Target, endonuclease YhcR from Bacteroidota: MYISVKEQQILKTHLKVAKVVDGDGLIVTNLINKQEEEIRLLGIDAPELRMCGKLDQDERETHIAGQLLMKMGRMAQKFMIEVAPPETSVTIVQEIENLKDAYGRTLAYVILPDGRCLNEIMVTEGFAKPYNRFFCSELPKYQLLSNTAKIKGKRLFSILKNW

Starting nanobody, numbered sequentially along its chain: QVQLVESGGGLAKPGGSLRLSCVATGTISRIVAMGWYRQAPGKDRELVAEIFLDDLIDYADSVKGRFTISRDDAKNAVYLQMSDLKSEDTAVYYCNIFGIRESGRYARAGEYWGQGTRVTVSS

Predicted structure:
């Protein structure tokens, strides 16, 4: 039997939030080289903000109209802006086995100045769900947090329990 | 049947103020957001301000610091206090209420619009 150890991680510091794209994505600026990098928050999934193939799939799977899903995505975006507004200093943590998604975005956990994980906050507050299609080390924790948020009727779960 | 009754529009001078009101009558199930959109001649309709169920608020950049949205849940009403009015604010302002309509296993948008109230800002 193999003992599972915590996966090796890469820490990137000297970053600040440039823009919150949606409820599971943001752009950071590297303060050393001034380059921007788009971060996809690892392990979570928020409703889409725009008409796209993913939104069409979400509509089919949930039976929730795309217009309603996009409104919920706006709520998630606005909440992330409140928690991590532009100019917020962040550290990102990547898992060696989960560096980039299929679109070339950086997969990471985003750590706020107070030490809290933005990914975890979004799930705990009911603005995002676990992204169950791909494993990451925090996924089991996010599954438990999301179920608690659903039971408590937090935020998006107060709108629709099964979004 | 839902009806939205808008009031408060009219003529203002630059730098002036107006307060728009919108009161919903009828049964609206599960409101998600209430807000104001506007349409100037020859332009597309644009969001002005929107207040969500959780009191999250979104303002268009062009009106931040000048307009304030608020609501009165007991009256199913939404308000837009407009201050420091500019000629660019001239438009028809529409009240919008976004709710949920459920049918069987489906959840659909229940979107309602007022007929519009005209705001004219001119010297």
């Amino acid at each position: 039997m193999y003992i599972s150890v915590k996966e090796q991680q890469i820490l990137k510091t000297h970053l600040k939030v440039a823009k919150v794209v949606d409820g599971d994505g943001l752009i950071v600026t590297n303060l050393i080289n001034k380059q921007e990098e788009e971060i996809r928050l690892l392990g979570i999934d928020a409703p889409e903000l725009r008409m796209c193939g993913k939104l069409d799939q979400d509509e089919r799977e949930t039976h929730i109209a795309g217009q309603l899903l996009m409104k919920m995505g706006r709520m998630a975006q606005k909440f992330m802006i409140e928690v991590a507004p532009p100019e917020t200093s962040v550290t990102i943590v990547q898992e060696i086995e989960n560096l980039k998604d299929a679109y070339g975005r950086t997969l990471a956990y985003v750590i706020l100045p107070d030490g809290r994980c933005l990914n975890e906050i979004m799930v705990t507050e009911g603005f995002a769900k676990p992204y169950n299609r791909f494993f990451c080390s925090e996924l089991p924790k996010y599954q438990l947090l999301s179920n608690t948020a659903k039971i408590k009727g937090k935020r998006l779960f107060s709108i629709l329990k099964n979004w | 049947q839902v009806q939205l009754v808008e009031s408060g529009g009219g003529l203002a001078k630059p730098g002036g103020s107006l307060r728009l009101s919108c009161v919903a009558t009828g049964t609206i199930s599960r409101i998600v957001a209430m807000g104001w959109y506007r349409q100037a001649p020859g332009k597309d309709r644009e969001l002005v301000a929107e207040i969500f169920l959780d009191d999250l608020i979104d303002y268009a950049d062009s009106v931040k610091g000048r307009f304030t949205i608020s609501r009165d849940d007991a009256k199913n009403a939404v308000y837009l206090q407009m201050s420091d009015l500019k000629s660019e604010d001239t438009a028809v302002y529409y009240c919008n209420i976004f709710g949920i309509r459920e049918s069987g296993r489906y959840a659909r948008a229940g979107e309602y619009w007022g007929q519009g109230t005209r705001v004219t800002v001119s010297s």

Every structure and binding outcome here is a prediction from a modeled interface, with nothing measured.

## Trial 1

Q: Is the L53->I, R108->L variant predicted to bind the target less well than the starting design?

A: No, it is predicted to bind better, and both replacements are carried forward. In CDR2, I53 grazes target I159, as L53 did. In CDR3, L108 keeps the arginine's light contact with target A65 and L68. An uncharged side chain may suit those nonpolar neighbors, but the contacts change too little to explain the gain.

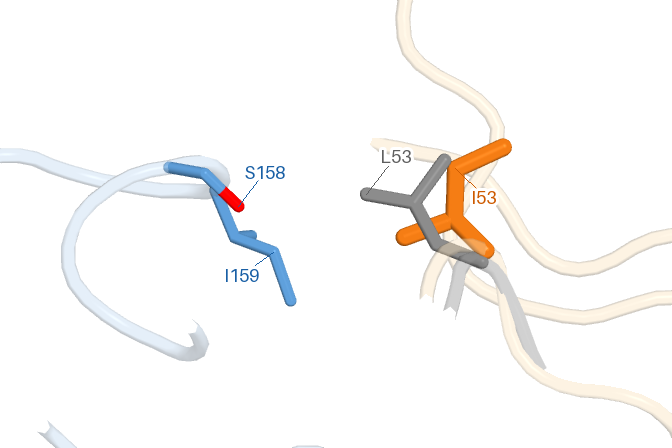
L53->I beside target S158 and I159, with the old side chain gray, the new one orange and target residues blue. The close-ups each come from a single predicted structure, whose polar contacts are dashed; the description keeps to bonds found in a majority of the models.

## Trial 2

Q: Do F98->Q and E111->Y render the binder less effective?

A: Yes, far less effective in the model than the best design so far. The F98 ring in CDR3 rests against target Q67, L68 and K71, whereas glutamine offers just a hydrogen bond to K71. Position 111 only brushes Q67 either way. Lost nonpolar contact may contribute, though neither replacement is tested alone.

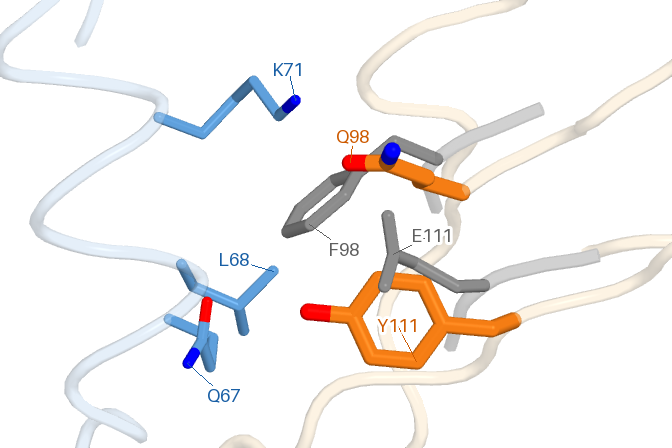
F98->Q and E111->Y with target Q67, L68 and K71.

## Trial 3

Q: In which direction do R30->F and F52->L shift affinity?

A: Downward; predicted affinity drops sharply. In the best design so far, R30 in CDR1 hydrogen-bonds to the backbone of target I159, and F52 in CDR2 lies against target K71, R74 and M75. Phenylalanine cannot donate that side-chain bond, and leucine lacks a flat ring. The variant has no reliable modeled placement, so its contacts are unknown.

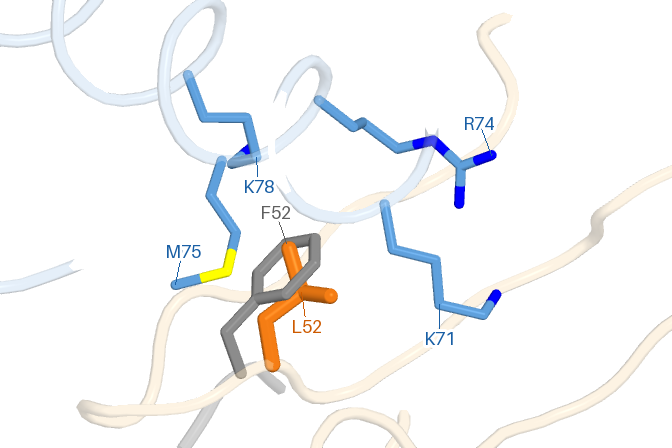
F52->L near target K71, R74, M75 and K78.

## Trial 4

Q: Do D58->Q and L108->Y make this binder stickier?

A: No, it is predicted to be less sticky. D58 in CDR2 forms salt bridges with target R74 and K78, while neutral glutamine merely leans on K78. Y108 stays as peripheral as the leucine. Losing the charge pairing without a compensating bond is a plausible cost.

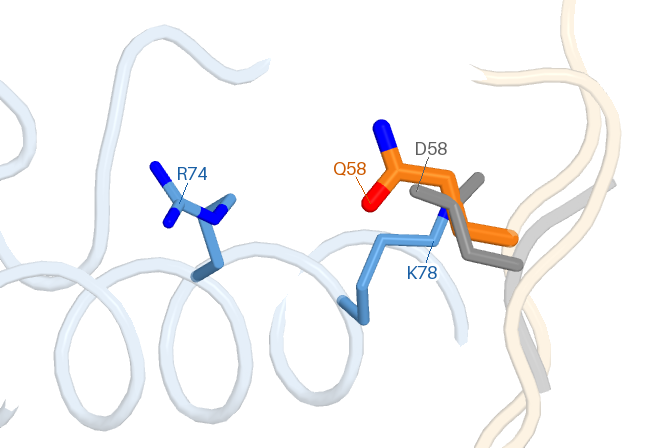
D58->Q with target R74 and K78.

## Trial 5

Q: Would D58->G and F98->L hurt the binder's grip?

A: Yes, they are expected to weaken it. L98 preserves the ring's contacts with target Q67, L68 and K71, but glycine gives up the salt bridges and hardly reaches target K78. That makes position 58 the likelier cause, even though binder E50 picks up a salt bridge to target R74.

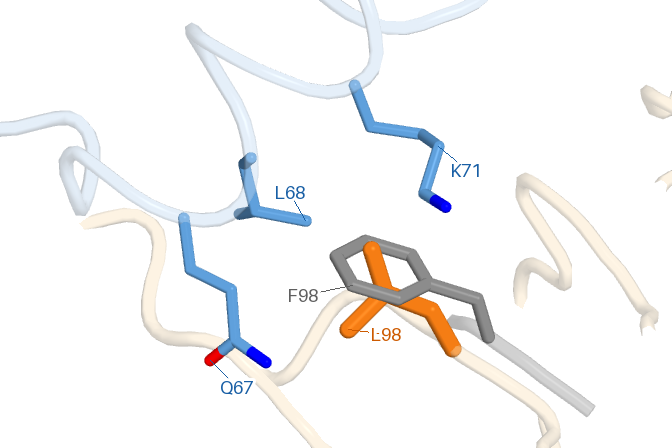
F98->L with target Q67, L68 and K71.

## Trial 6

Q: What do A33->Q and D58->Q mean for target engagement?

A: Much weaker predicted engagement. A33 in CDR1 sits at the edge of target K71, where a longer side chain might crowd the interface, and Q58 again removes the charge facing target R74 and K78. The model cannot place this variant with confidence, so crowding remains a guess.

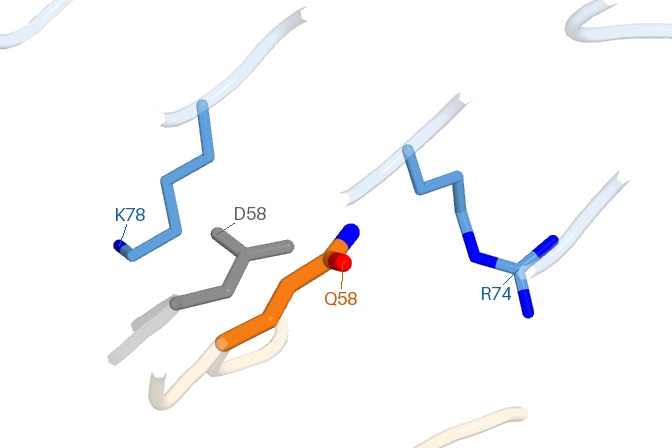
D58->Q near target R74 and K78.

## Trial 7

Q: Does the R30->H, F98->Y variant bind less well than the best design so far?

A: Yes, far less well by prediction. Histidine has less reach than the arginine that bonds to target I159, and tyrosine adds a hydroxyl to the ring lying on target Q67, L68 and K71. No dependable pose emerges to show which matters.

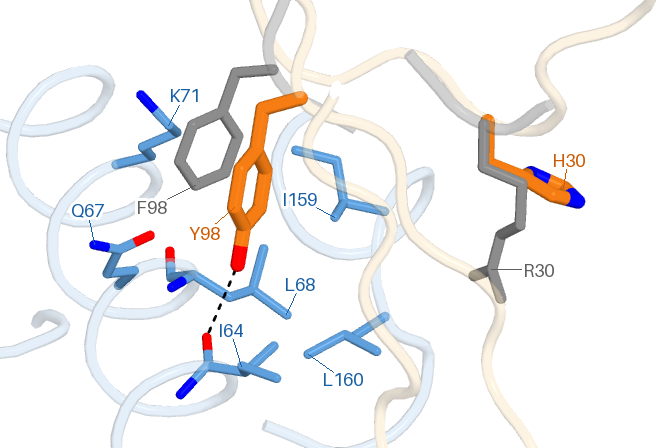
F98->Y and R30->H near target I64, Q67, L68, K71, I159 and L160.

## Trial 8

Q: Do F52->Y and Y106->L render the binder less effective?

A: Yes, less effective in the model. Y52 still covers target K71, R74 and M75, and L106 in CDR3 still meets target H63, although neighboring binder R105 loses its hold on H63. These small changes do not clearly explain the decline.

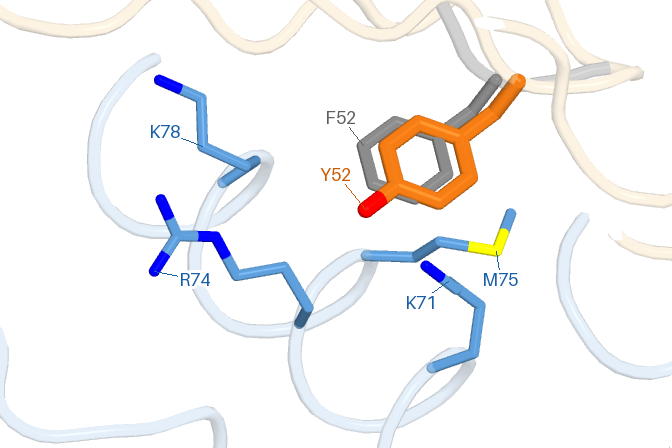
F52->Y with target K71, R74, M75 and K78.

## Trial 9

Q: Which way do R30->K and R105->F move affinity?

A: Downward; computed affinity drops. Lysine keeps the positive charge but loses the hydrogen bond to the backbone of target I159. F105 only skims target H63, against which the arginine rested. Arginine's reach may be useful at either site.

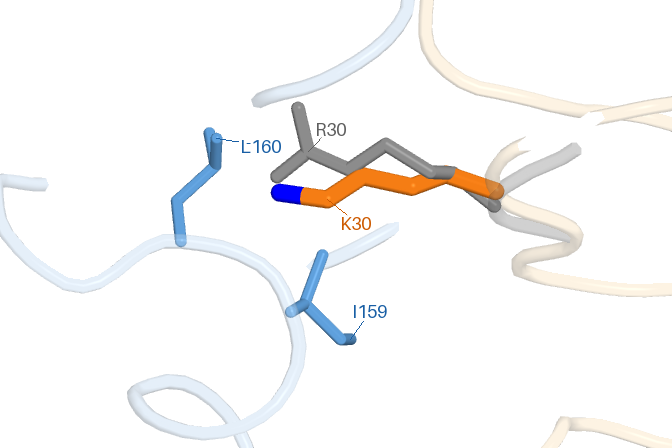
R30->K with target I159 and L160.

## Trial 10

Q: Do D58->Y and A107->F make the nanobody stickier?

A: No, less sticky, the model predicts. F107 in CDR3 retains alanine's main-chain hydrogen bonds with target H63 and A65 and its contact with I64 and L160, so the ring finds no new partner. Y58 lies on target K78 without the salt bridges, and binder F52 slips off target R74. Those losses may account for the result.

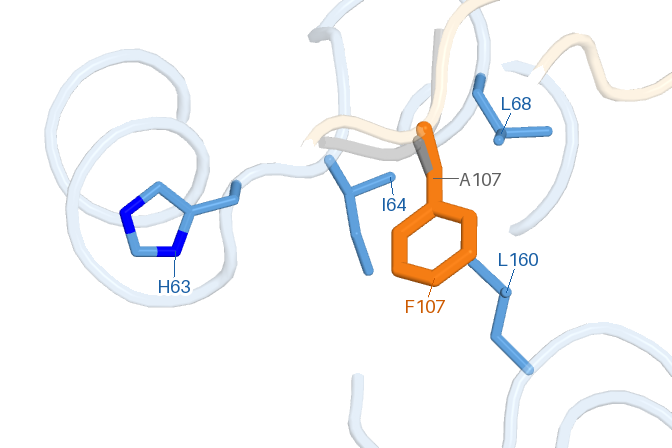
A107->F with target H63, I64, L68 and L160.

## Trial 11

Q: Would D54->F hurt the binder's grip?

A: No, it is predicted to improve it, and F54 is carried forward. In the best design so far, this CDR2 aspartate rests only against target R155. Phenylalanine keeps that contact and extends to M75, F127 and I159, suggesting that a largely hydrophobic patch was underused. Binder R30 also shifts its hydrogen bonding from target I159 to S158. With a single replacement, the credit belongs to F54.

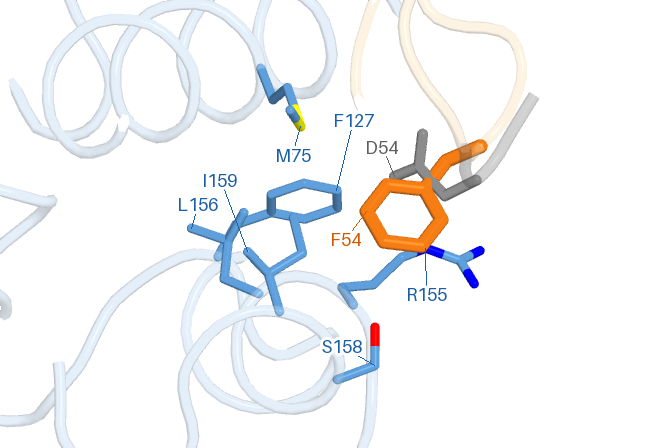
D54->F with target M75, F127, R155, L156, S158 and I159.

## Trial 12

Q: What is the consequence of I53->F for target engagement?

A: Weaker predicted engagement. I53 now nestles against target M75 and I159. Phenylalanine keeps only I159, and neighboring binder F54 loses its own contact with that residue. A second ring here seems to disturb the fit of the first.

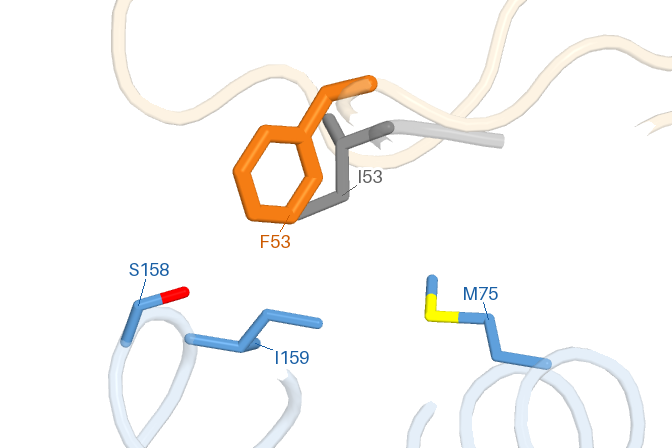
I53->F with target M75, S158 and I159.

## Trial 13

Q: Does the E50->Q, F52->Y variant bind less well than the best design so far?

A: Yes, it is modeled to bind less well. E50 in CDR2 pairs with the positive charges of target K71 and R74, while glutamine keeps only a hydrogen bond to K71. Y52 also loses contact with R74. The missing charge is a reasonable suspect, but Y52 appears in the weaker variant of trial 8 too.

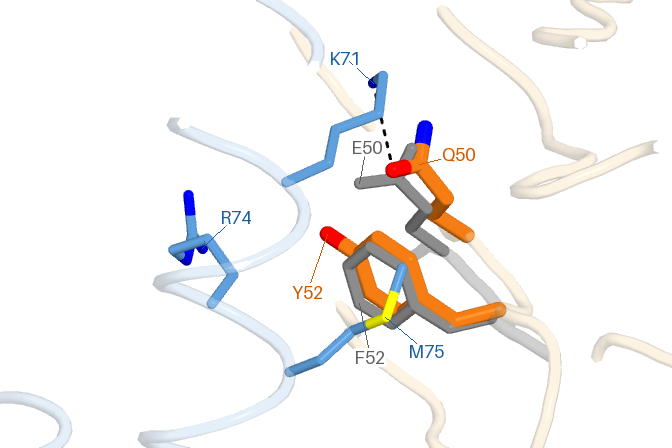
F52->Y and E50->Q with target K71, R74 and M75.

## Trial 14

Q: Do V32->T and F54->T render the binder less effective?

A: Yes, far less effective by prediction. Position 32 in CDR1 touches the target only lightly with either side chain. T54 stays against target R155 and hydrogen-bonds to it through its own backbone, but leaves M75, F127 and I159. Together with trial 11, this points to the lost ring as the likely main cost.

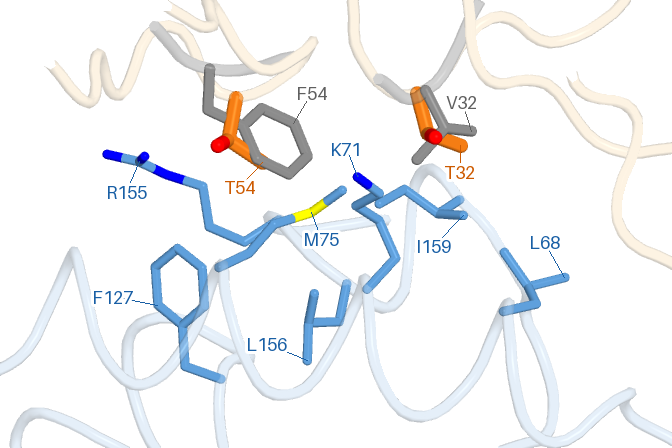
F54->T and V32->T with target L68, K71, M75, F127, R155, L156 and I159.

## Trial 15

Q: In which direction do D58->N and F98->V shift affinity?

A: Upward; predicted affinity rises, and both are carried forward. Asparagine gives up the salt bridges but lies against target R74 and K78 and hydrogen-bonds to K78. V98 only grazes target Q67, L68 and K71. Elsewhere, binder R30, I100 and R105 regain contact with target I159, L160 and H63, respectively.

So neither the charge at 58 nor the ring at 98 is essential to the prediction, at least with F54 present. Asparagine may preserve a polar fit that glutamine, glycine and tyrosine miss, and valine may let CDR3 settle differently. Their contributions cannot be separated.

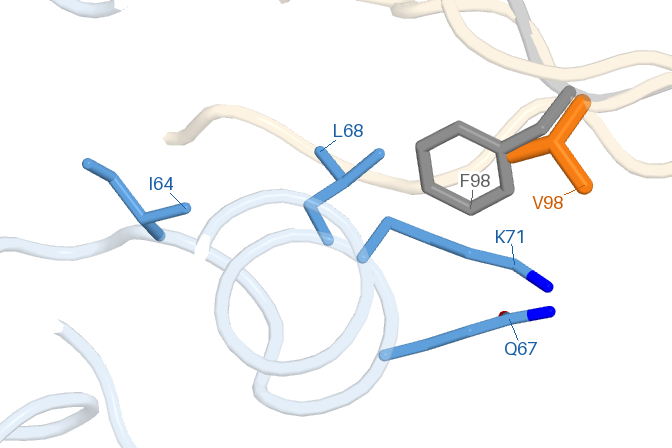
F98->V with target I64, Q67, L68 and K71.

## Trial 16

Q: Do I53->F and A107->L make this binder stickier?

A: No, it is predicted to be far less sticky. As in trial 12, F53 loses target M75, and binder F54 comes off target I159. L107 still meets target L160 but loses I64 and the main-chain bonds to H63 and A65. Since F107 kept those bonds in an earlier design, size alone is an unlikely explanation.

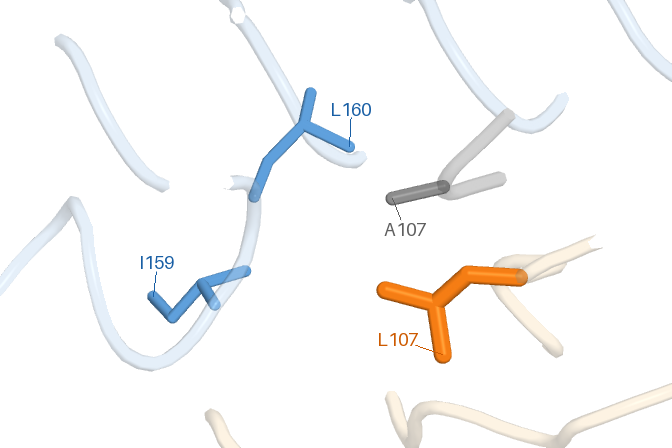
A107->L near target I159 and L160, with the old binder laid onto the new pose.

## What the target wants

The best design overall comes from trial 15 and carries L53->I, D54->F, D58->N, F98->V and R108->L. It is predicted to bind far better than the start, with a confidently modeled interface.

Final sequence: QVQLVESGGGLAKPGGSLRLSCVATGTISRIVAMGWYRQAPGKDRELVAEIFIFDLINYADSVKGRFTISRDDAKNAVYLQMSDLKSEDTAVYYCNIVGIRESGRYALAGEYWGQGTRVTVSS

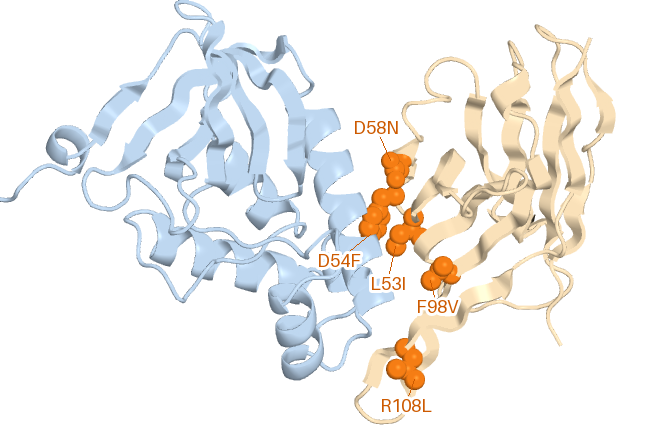
The final complex, with the target pale blue, the binder pale orange and side chains that differ from the start as orange spheres.

The predictions favor a hydrophobic CDR2. The clearest case is a ring at binder position 54, covering target M75, F127, R155 and I159, with isoleucine beside it at 53. Binder F52 and L56 extend that surface along the target helix around M75.

Facing the target's positive K71, R74 and K78, they favor glutamate at binder position 50 and a short polar side chain at 58, either aspartate or, alongside V98, asparagine. They also favor keeping binder R30, which bonds to the backbone of target I159. In CDR3, I100 covers target L68, I159 and L160, while A107 supplies main-chain bonds to target H63 and A65.

The predictions argue against a ring at 53 or a small polar residue at 54. They also discourage replacing R30, E50, F52 or A107, though that evidence comes only from paired replacements.